A nanobody against a phage glutaredoxin

An isoleucine near the start of a helix is the most distinctive residue of this site, with side chains from both the loops and the framework of the starting nanobody gathered around it. The target is a glutaredoxin, or possibly one domain of it, from an unclassified Caudoviricetes phage. Nothing here is measured: the structures are models, and every effect on binding is judged from how a structure prediction rates the interface.

Target sequence: MKGNIRIYGIENIATELAHALCDMAGVTPVKLLLNEHFKEETAIAIVDANYHETGYPIIFCGSKYLGGVDELRELLKNKC

Starting nanobody, numbered sequentially along the chain: EVQLVESGGGLVQPGGSLRLSCAASGYPISFDPTGWYRQAPGKGREFVAAISSGGITGYADSVKGRFTISRDNSKNTVYLQMNSLRAEDTAVYYCAADIKNIRNHNYWGQGTQVTVSS

Here is the predicted structure of the unmutated complex.
Amino acid sequence: MKGNIRIYGIENIATELAHALCDMAGVTPVKLLLNEHFKEETAIAIVDANYHETGYPIIFCGSKYLGGVDELRELLKNKC
Amino acid sequence: EVQLVESGGGLVQPGGSLRLSCAASGYPISFDPTGWYRQAPGKGREFVAAISSGGITGYADSVKGRFTISRDNSKNTVYLQMNSLRAEDTAVYYCAADIKNIRNHNYWGQGTQVTVSS
């Protein structure tokens, strides 16, 4: 199975939860951290491009914007 | 004015149990993810457990199977049930909650000390 999950995150609860869900499912996401791997301008552009006002984490499967932790959990149930 | 107040810490023997509480005021706890971090002396902060607004839970590997996070929306409170405690669980435990929009970070409580010692 391709490991196409990308997580744009910060130091917050929701990002940690997204990482933990991937670990539980045996999936290794690409973990991107604000100011280490991307800048806030990038995150704002992603959110604006997807007509969404969600905060971190910002989660993709391949080119598909999933949203946040709830959408990630649903994806992992189907892919695991 | 958002406040998070931890309670339930204390001194316990190895193998024992504690239940931590995180009472929120000024904000419905169910709106955003809430969780626990801990920090032992001389170490960095470590994620422990989290519960999402939708009730999805996650745990650090070091506590899986021993700790359980839960939420009581009617009391605006999140709990951490800690069982089978070990010396390495000794730390100050902080409740934290994510607060809305892309720029916000966690709100933090003052912390509650958990000491596991013979």

The isoleucine is target I13. Its helix also presents A14, E16, L17, A20 and L21, while a second helix contributes V69, D70 and R73, and loops around N12 and Y56 flank the site. Each candidate is made from the best design so far, called the template, and compared with it. Mutations are always in the binder.

The first candidate carries I56E in CDR2, where the isoleucine rests against target L21, V69, D70 and R73. Predicted affinity decreases. The glutamate keeps only the contact with R73, and binder R103 loses its packing against target E40. Giving up nonpolar contact while bringing a negative charge near D70 is the likely cost.

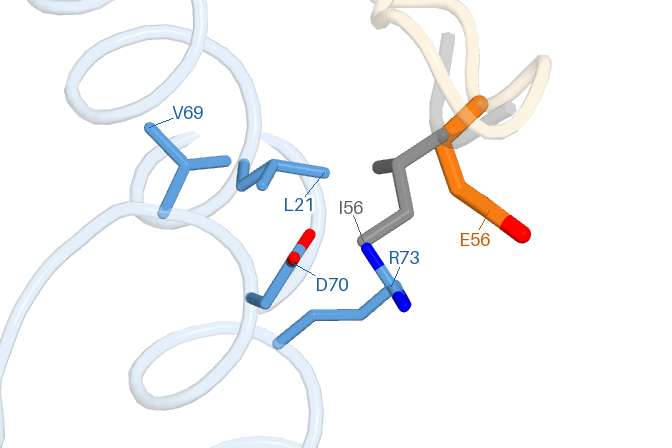
I56E beside target L21, V69, D70 and R73, with the old side chain in gray, the new one in orange and target residues in blue. Each close-up shows one of several predicted models, with close polar atoms joined by dashes; the text follows the consensus of the predictions, so the two can differ.

In CDR3, D98E lengthens an aspartate that packs against target N12 and I13 and hydrogen-bonds to the backbone of I13 and A14. The mutation is predicted to impair binding. Glutamate retains these interactions and adds a hydrogen bond to N12, so its own contacts do not explain the result. Elsewhere, binder N104 reaches target I10, while binder Y37 and N106 lose their contacts with E16 and N12, respectively.

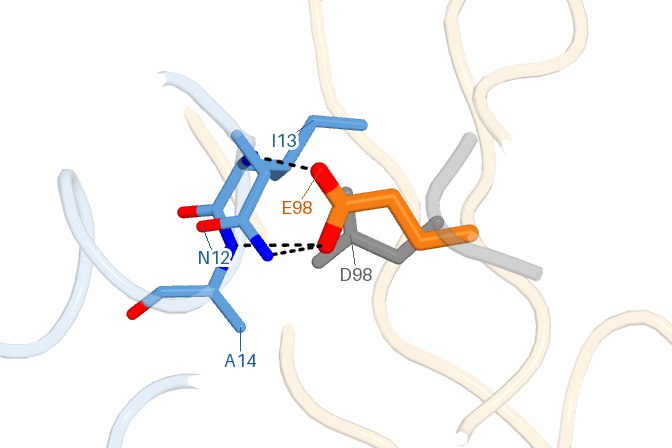
D98E with target N12, I13 and A14.

I56R puts a long, positive side chain in place of the isoleucine lying on target L21, V69, D70 and R73. Predicted affinity decreases sharply, and no reliable pose emerges. Although arginine could in principle pair with D70, it is probably too bulky here and would sit close to the like charge of R73.

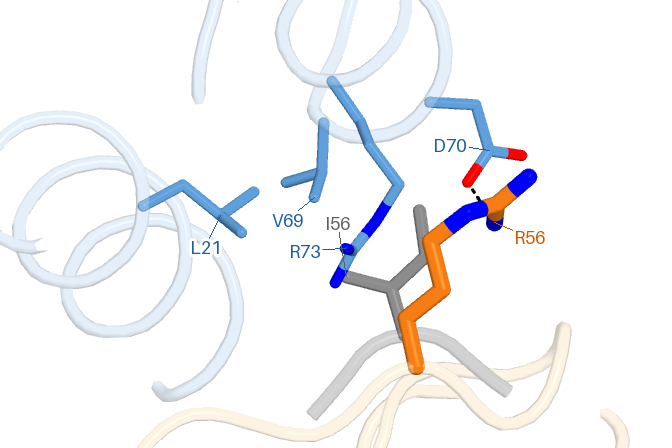
I56R with target L21, V69, D70 and R73.

The next candidate, N106L, replaces a CDR3 asparagine that lies against target N12. Predicted affinity is essentially unchanged. Leucine reaches I13 as well as N12, but binder P33, Y37 and A96 lose contact with A14, E16 and I13, respectively, and binder D61 approaches the like charge of target D23. Gains and losses may cancel, and the template stays as it is.

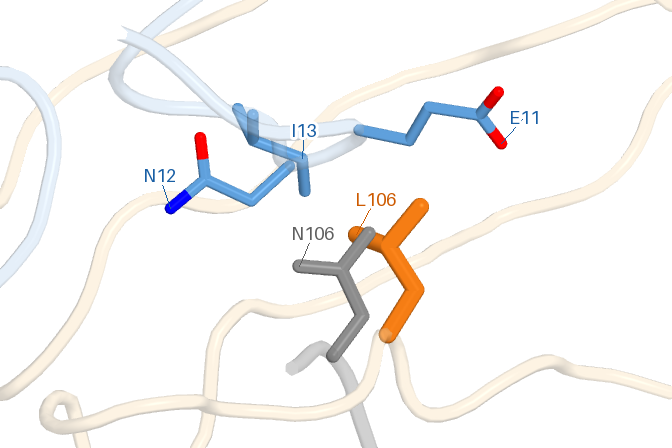
N106L with target E11, N12 and I13.

I102V shortens a CDR3 side chain that packs against target A43, G55 and Y56. The predicted effect on binding is negligible. Valine only grazes G55 and Y56, which suggests that the isoleucine's fuller packing contributes little.

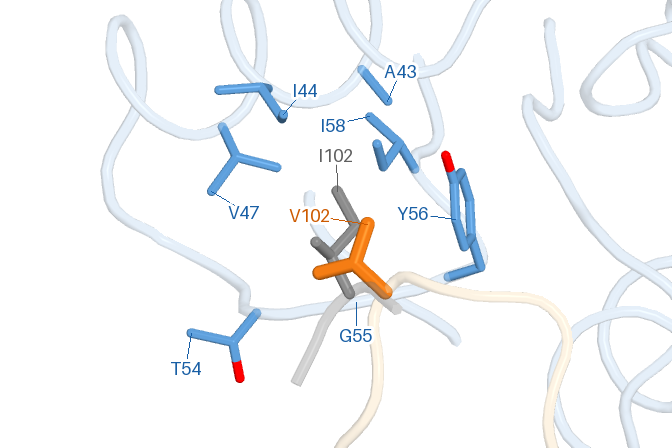
I102V among target A43, G55, Y56 and their neighbors.

G35P and R103K come together. The CDR1 glycine makes faint contact with target I13, and the CDR3 arginine forms a salt bridge with target E40. The pair is predicted to impair binding severely, and the model cannot place the binder with confidence. Lysine preserves the charge, whereas proline adds bulk and removes a backbone hydrogen-bond donor. Proline is thus the likelier culprit, although this candidate cannot separate the two.

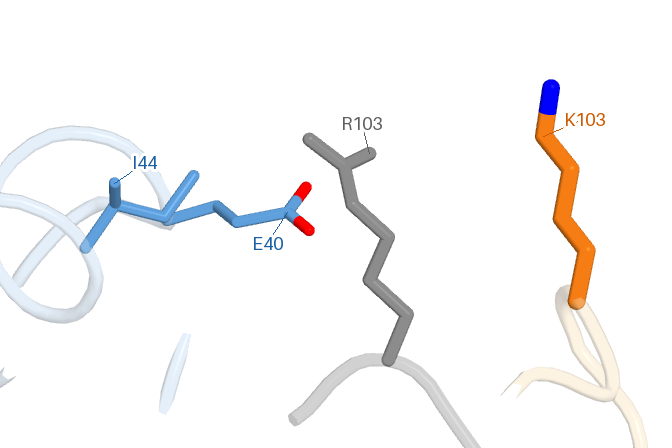
R103K near target E40 and I44, with the variant laid onto the template's pose.

A96V enlarges an alanine at the base of CDR3 that touches target I13. Predicted affinity holds steady. Valine still meets I13, while binder I102 leaves target Y56 and binder D61 nears target D23. There seems to be room for the extra methyl groups but no net reward, and the alanine stays.

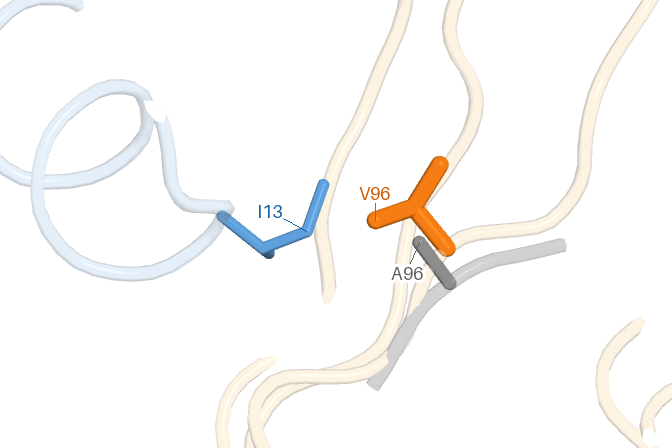
A96V with target I13.

G35T changes only the glycine that skims target I13. A large decrease in predicted affinity follows, with no dependable pose. Glycine probably leaves room that I13 needs, or allows the nanobody a local structure that larger residues disturb. Either reading would also fit the candidate containing G35P.

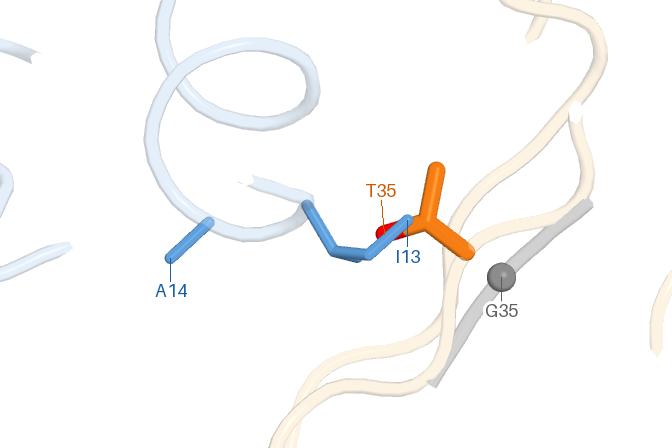
G35T near target I13 and A14, with the variant laid onto the template's pose.

In CDR2, S52F substitutes an aromatic ring for a serine in light contact with target L17 and D70. It is predicted to impair binding. The pose becomes uncertain, so no new contacts can be assigned. Phenylalanine might seem a good partner for L17, but the gap between the two target helices may admit only a small side chain.

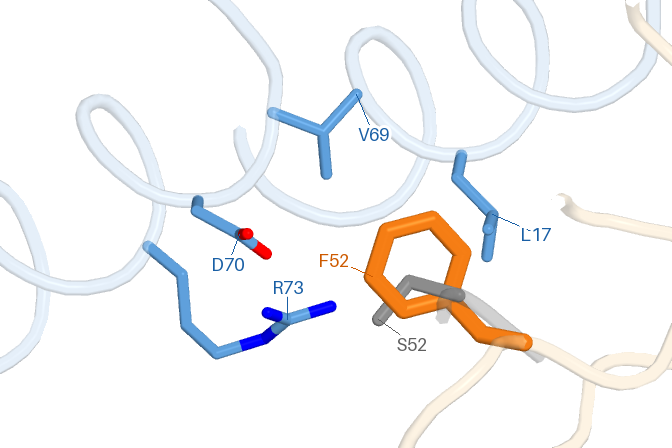
S52F with target L17, V69, D70 and R73.

Another candidate combines G35R, at the glycine beside target I13, with I56R, at the isoleucine on target L21, V69, D70 and R73. Predicted affinity decreases steeply, and the complex has no trustworthy arrangement. I56R alone already has such an effect, so the result says little about arginine at position 35.

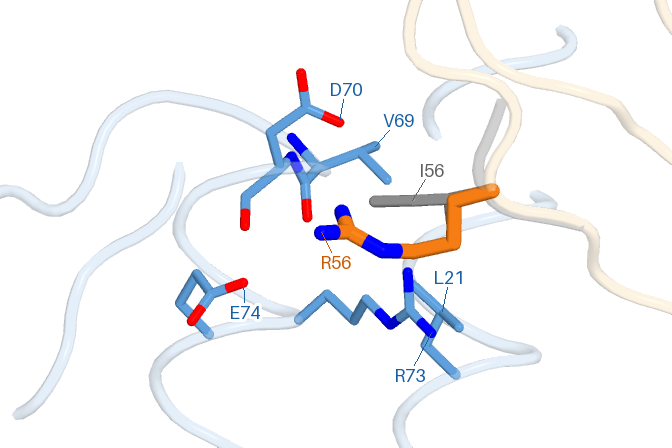
I56R near target L21, V69, D70, R73 and E74, with the variant laid onto the template's pose.

S52E and G58A alter two small CDR2 residues, the serine brushing target L17 and D70 and the glycine brushing target L17 and A20. Together they are predicted to impair binding, and the model settles on no firm pose. Both add volume against L17, and the glutamate also brings negative charge toward D70. Crowding would agree with the S52F result, but either mutation could be responsible.

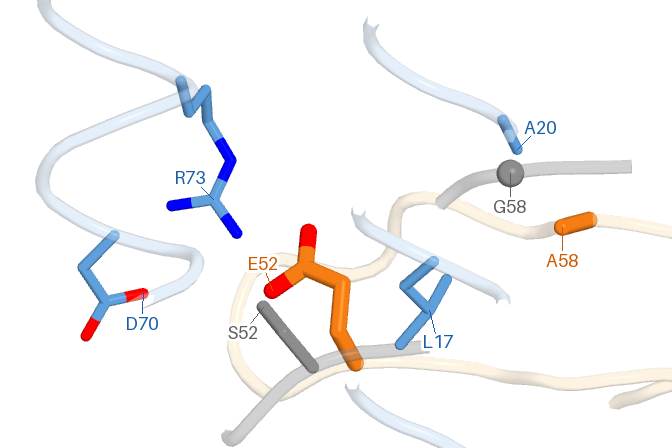
S52E and G58A with target L17, A20, D70 and R73.

R103H replaces the arginine that packs against target E40 and pairs with its charge. Predicted affinity scarcely moves. Histidine makes no lasting contact with the target, and binder N106 loses its contact with N12. The salt bridge appears dispensable, as exposed ion pairs often are when water competes for both partners.

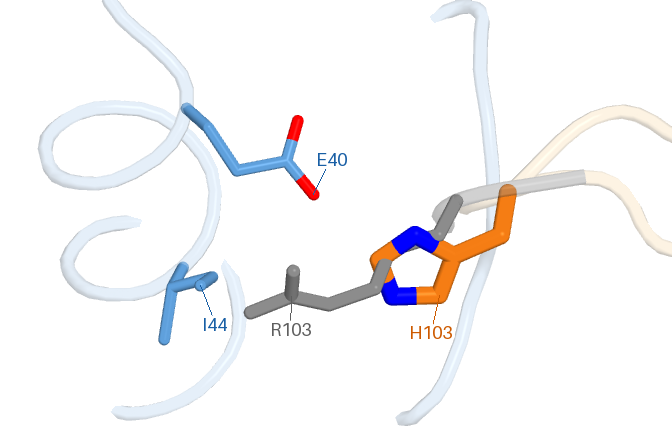
R103H near target E40 and I44.

R103G removes that side chain altogether, and with it the bridge to target E40. This mutation is predicted to be neutral. Glycine just brushes target I10, and binder D61 moves near target D23. Position 103 apparently contributes little, which strengthens the suspicion against proline in the G35P and R103K pair. The template is still the starting design.

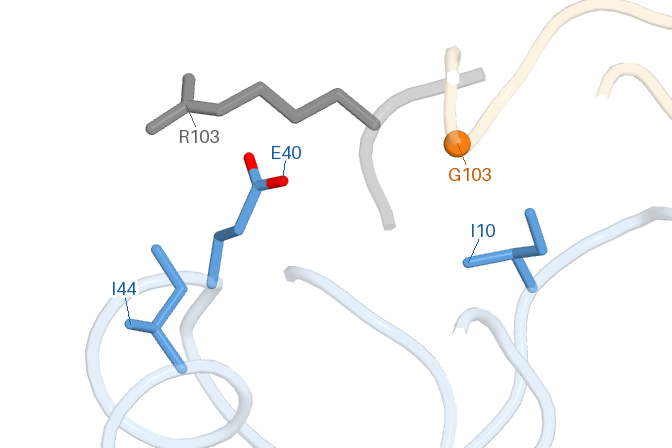
R103G near target I10, E40 and I44.

In CDR1, P33T replaces a proline that sits against target I13 and A14. Predicted affinity increases, and this candidate becomes the template. Threonine keeps both contacts, and the gains appear in the binder's framework: Y37 hydrogen-bonds to the backbone of I13, and F47 now packs against I13 and A20, although A96 loses touch with I13. Removing the rigid proline ring may let the helix settle more closely onto the face of the nanobody.

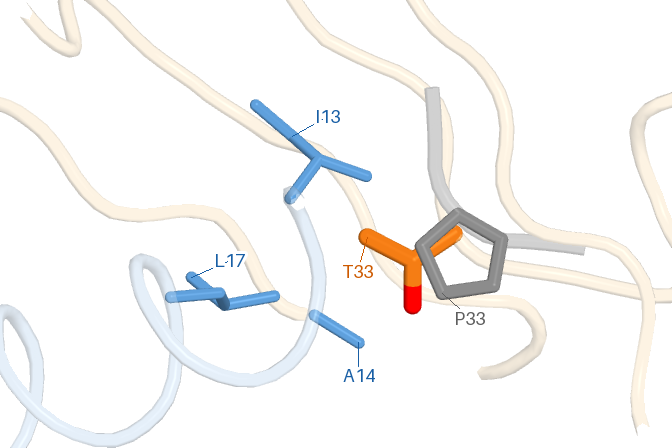
P33T with target I13, A14 and L17.

A50E changes a CDR2 alanine that, in the new template, lies against target I13 and L17. The mutation is predicted to impair binding greatly, leaving no credible pose. A glutamate here would probably have to bury its charge against nonpolar side chains, near the acidic E16, in a space that suits a methyl group.

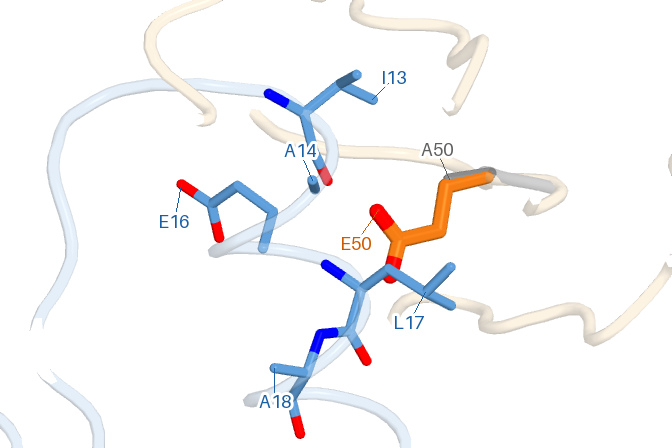
A50E beside target I13, A14, E16, L17 and A18, with the variant laid onto the template's pose.

The next candidate pairs I56T with R103G. In this template the isoleucine contacts target L21, D70 and R73, and the arginine only grazes target E40. The combination is predicted to improve binding, and both mutations are carried forward. T56 stays against L21 and R73 and adds a hydrogen bond to D70, while G103 has no stable contact. Binder N106 now packs against target I13 and hydrogen-bonds to its backbone, as binder D98 gives up those same interactions and its packing against N12.

Threonine is compact and branched like isoleucine, and it offers a hydroxyl without the length or charge of glutamate and arginine. Since R103G was neutral on the earlier template, I56T is the more plausible source of the gain, but it is never tested alone.

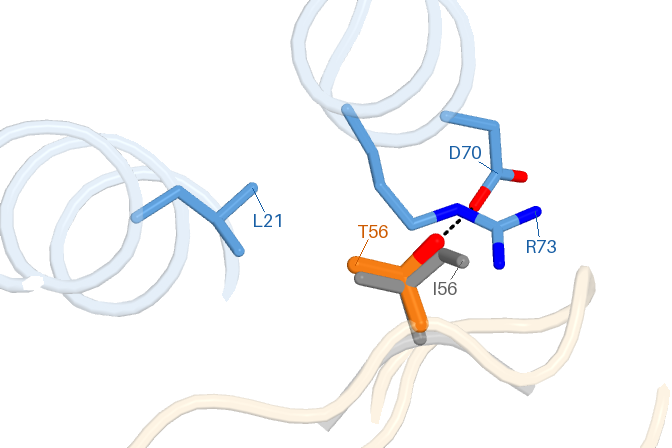
I56T with target L21, D70 and R73.

G54S adds a side chain to a CDR2 glycine whose backbone hydrogen-bonds to target D70. Predicted affinity stays about level. Serine also hydrogen-bonds to D70, and binder D98 loses a hydrogen bond to target N12. One way of engaging D70 seems to substitute for another, and the template keeps its glycine.

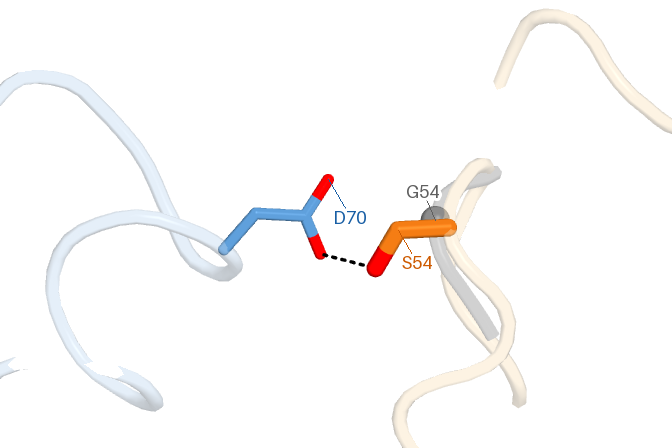
G54S with target D70.

D98H replaces the aspartate that now hydrogen-bonds to target N12 and packs against A14. Predicted affinity increases, and the mutation is retained. Histidine keeps only the A14 contact, but the backbone of binder N104 forms a hydrogen bond to N12, and binder H105 meets target I10. The benefit may come from a resettling of CDR3, perhaps helped by shedding a negative charge that D98E preserved, though the two mutations were made on different templates.

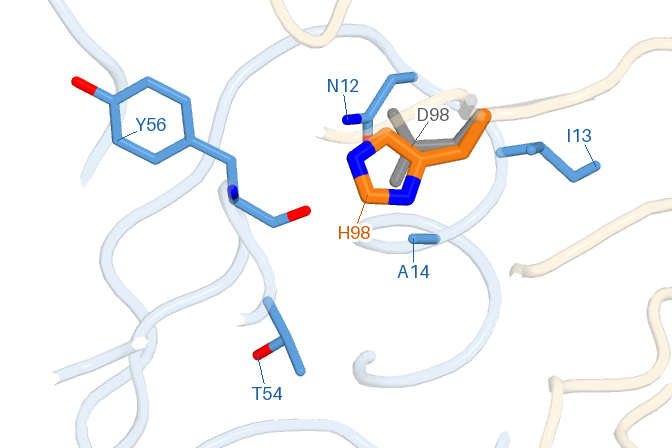
D98H with target N12, I13, A14, T54 and Y56.

This last candidate, carrying P33T, I56T, D98H and R103G, is the best design overall. Its predicted affinity is far higher than that of the starting nanobody, and its interface is modelled with confidence.

Final sequence: EVQLVESGGGLVQPGGSLRLSCAASGYPISFDTTGWYRQAPGKGREFVAAISSGGTTGYADSVKGRFTISRDNSKNTVYLQMNSLRAEDTAVYYCAAHIKNIGNHNYWGQGTQVTVSS

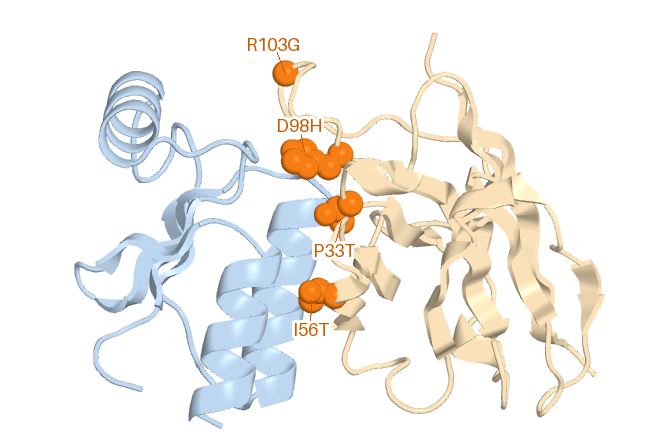
The final complex, with the target in pale blue, the binder in pale orange and the side chains that differ from the start as orange spheres.

The predictions favor a binder that fits closely around target I13 and its helix. Binder T33, Y37, F47, A50 and N106 surround that isoleucine, with Y37 and N106 also hydrogen-bonding to its backbone and the two aromatic residues extending the contact to E16. Threonine is preferred to proline at position 33, and positions 35 and 50 are best left as glycine and alanine. On the second helix, target D70 is served by small, uncharged hydrogen-bond donors: binder S52, the backbone of G54, and T56, which also covers L21 and R73. In CDR3 the predictions favor histidine at position 98 against target A14, with N104 and H105 reaching the loops at N12, Y56 and I10.

The changes to avoid are added bulk at positions 35 and 52 and long, charged side chains at 50 and 56. The salt bridge from position 103 to target E40 and the fuller packing of I102 can each be given up at little predicted cost.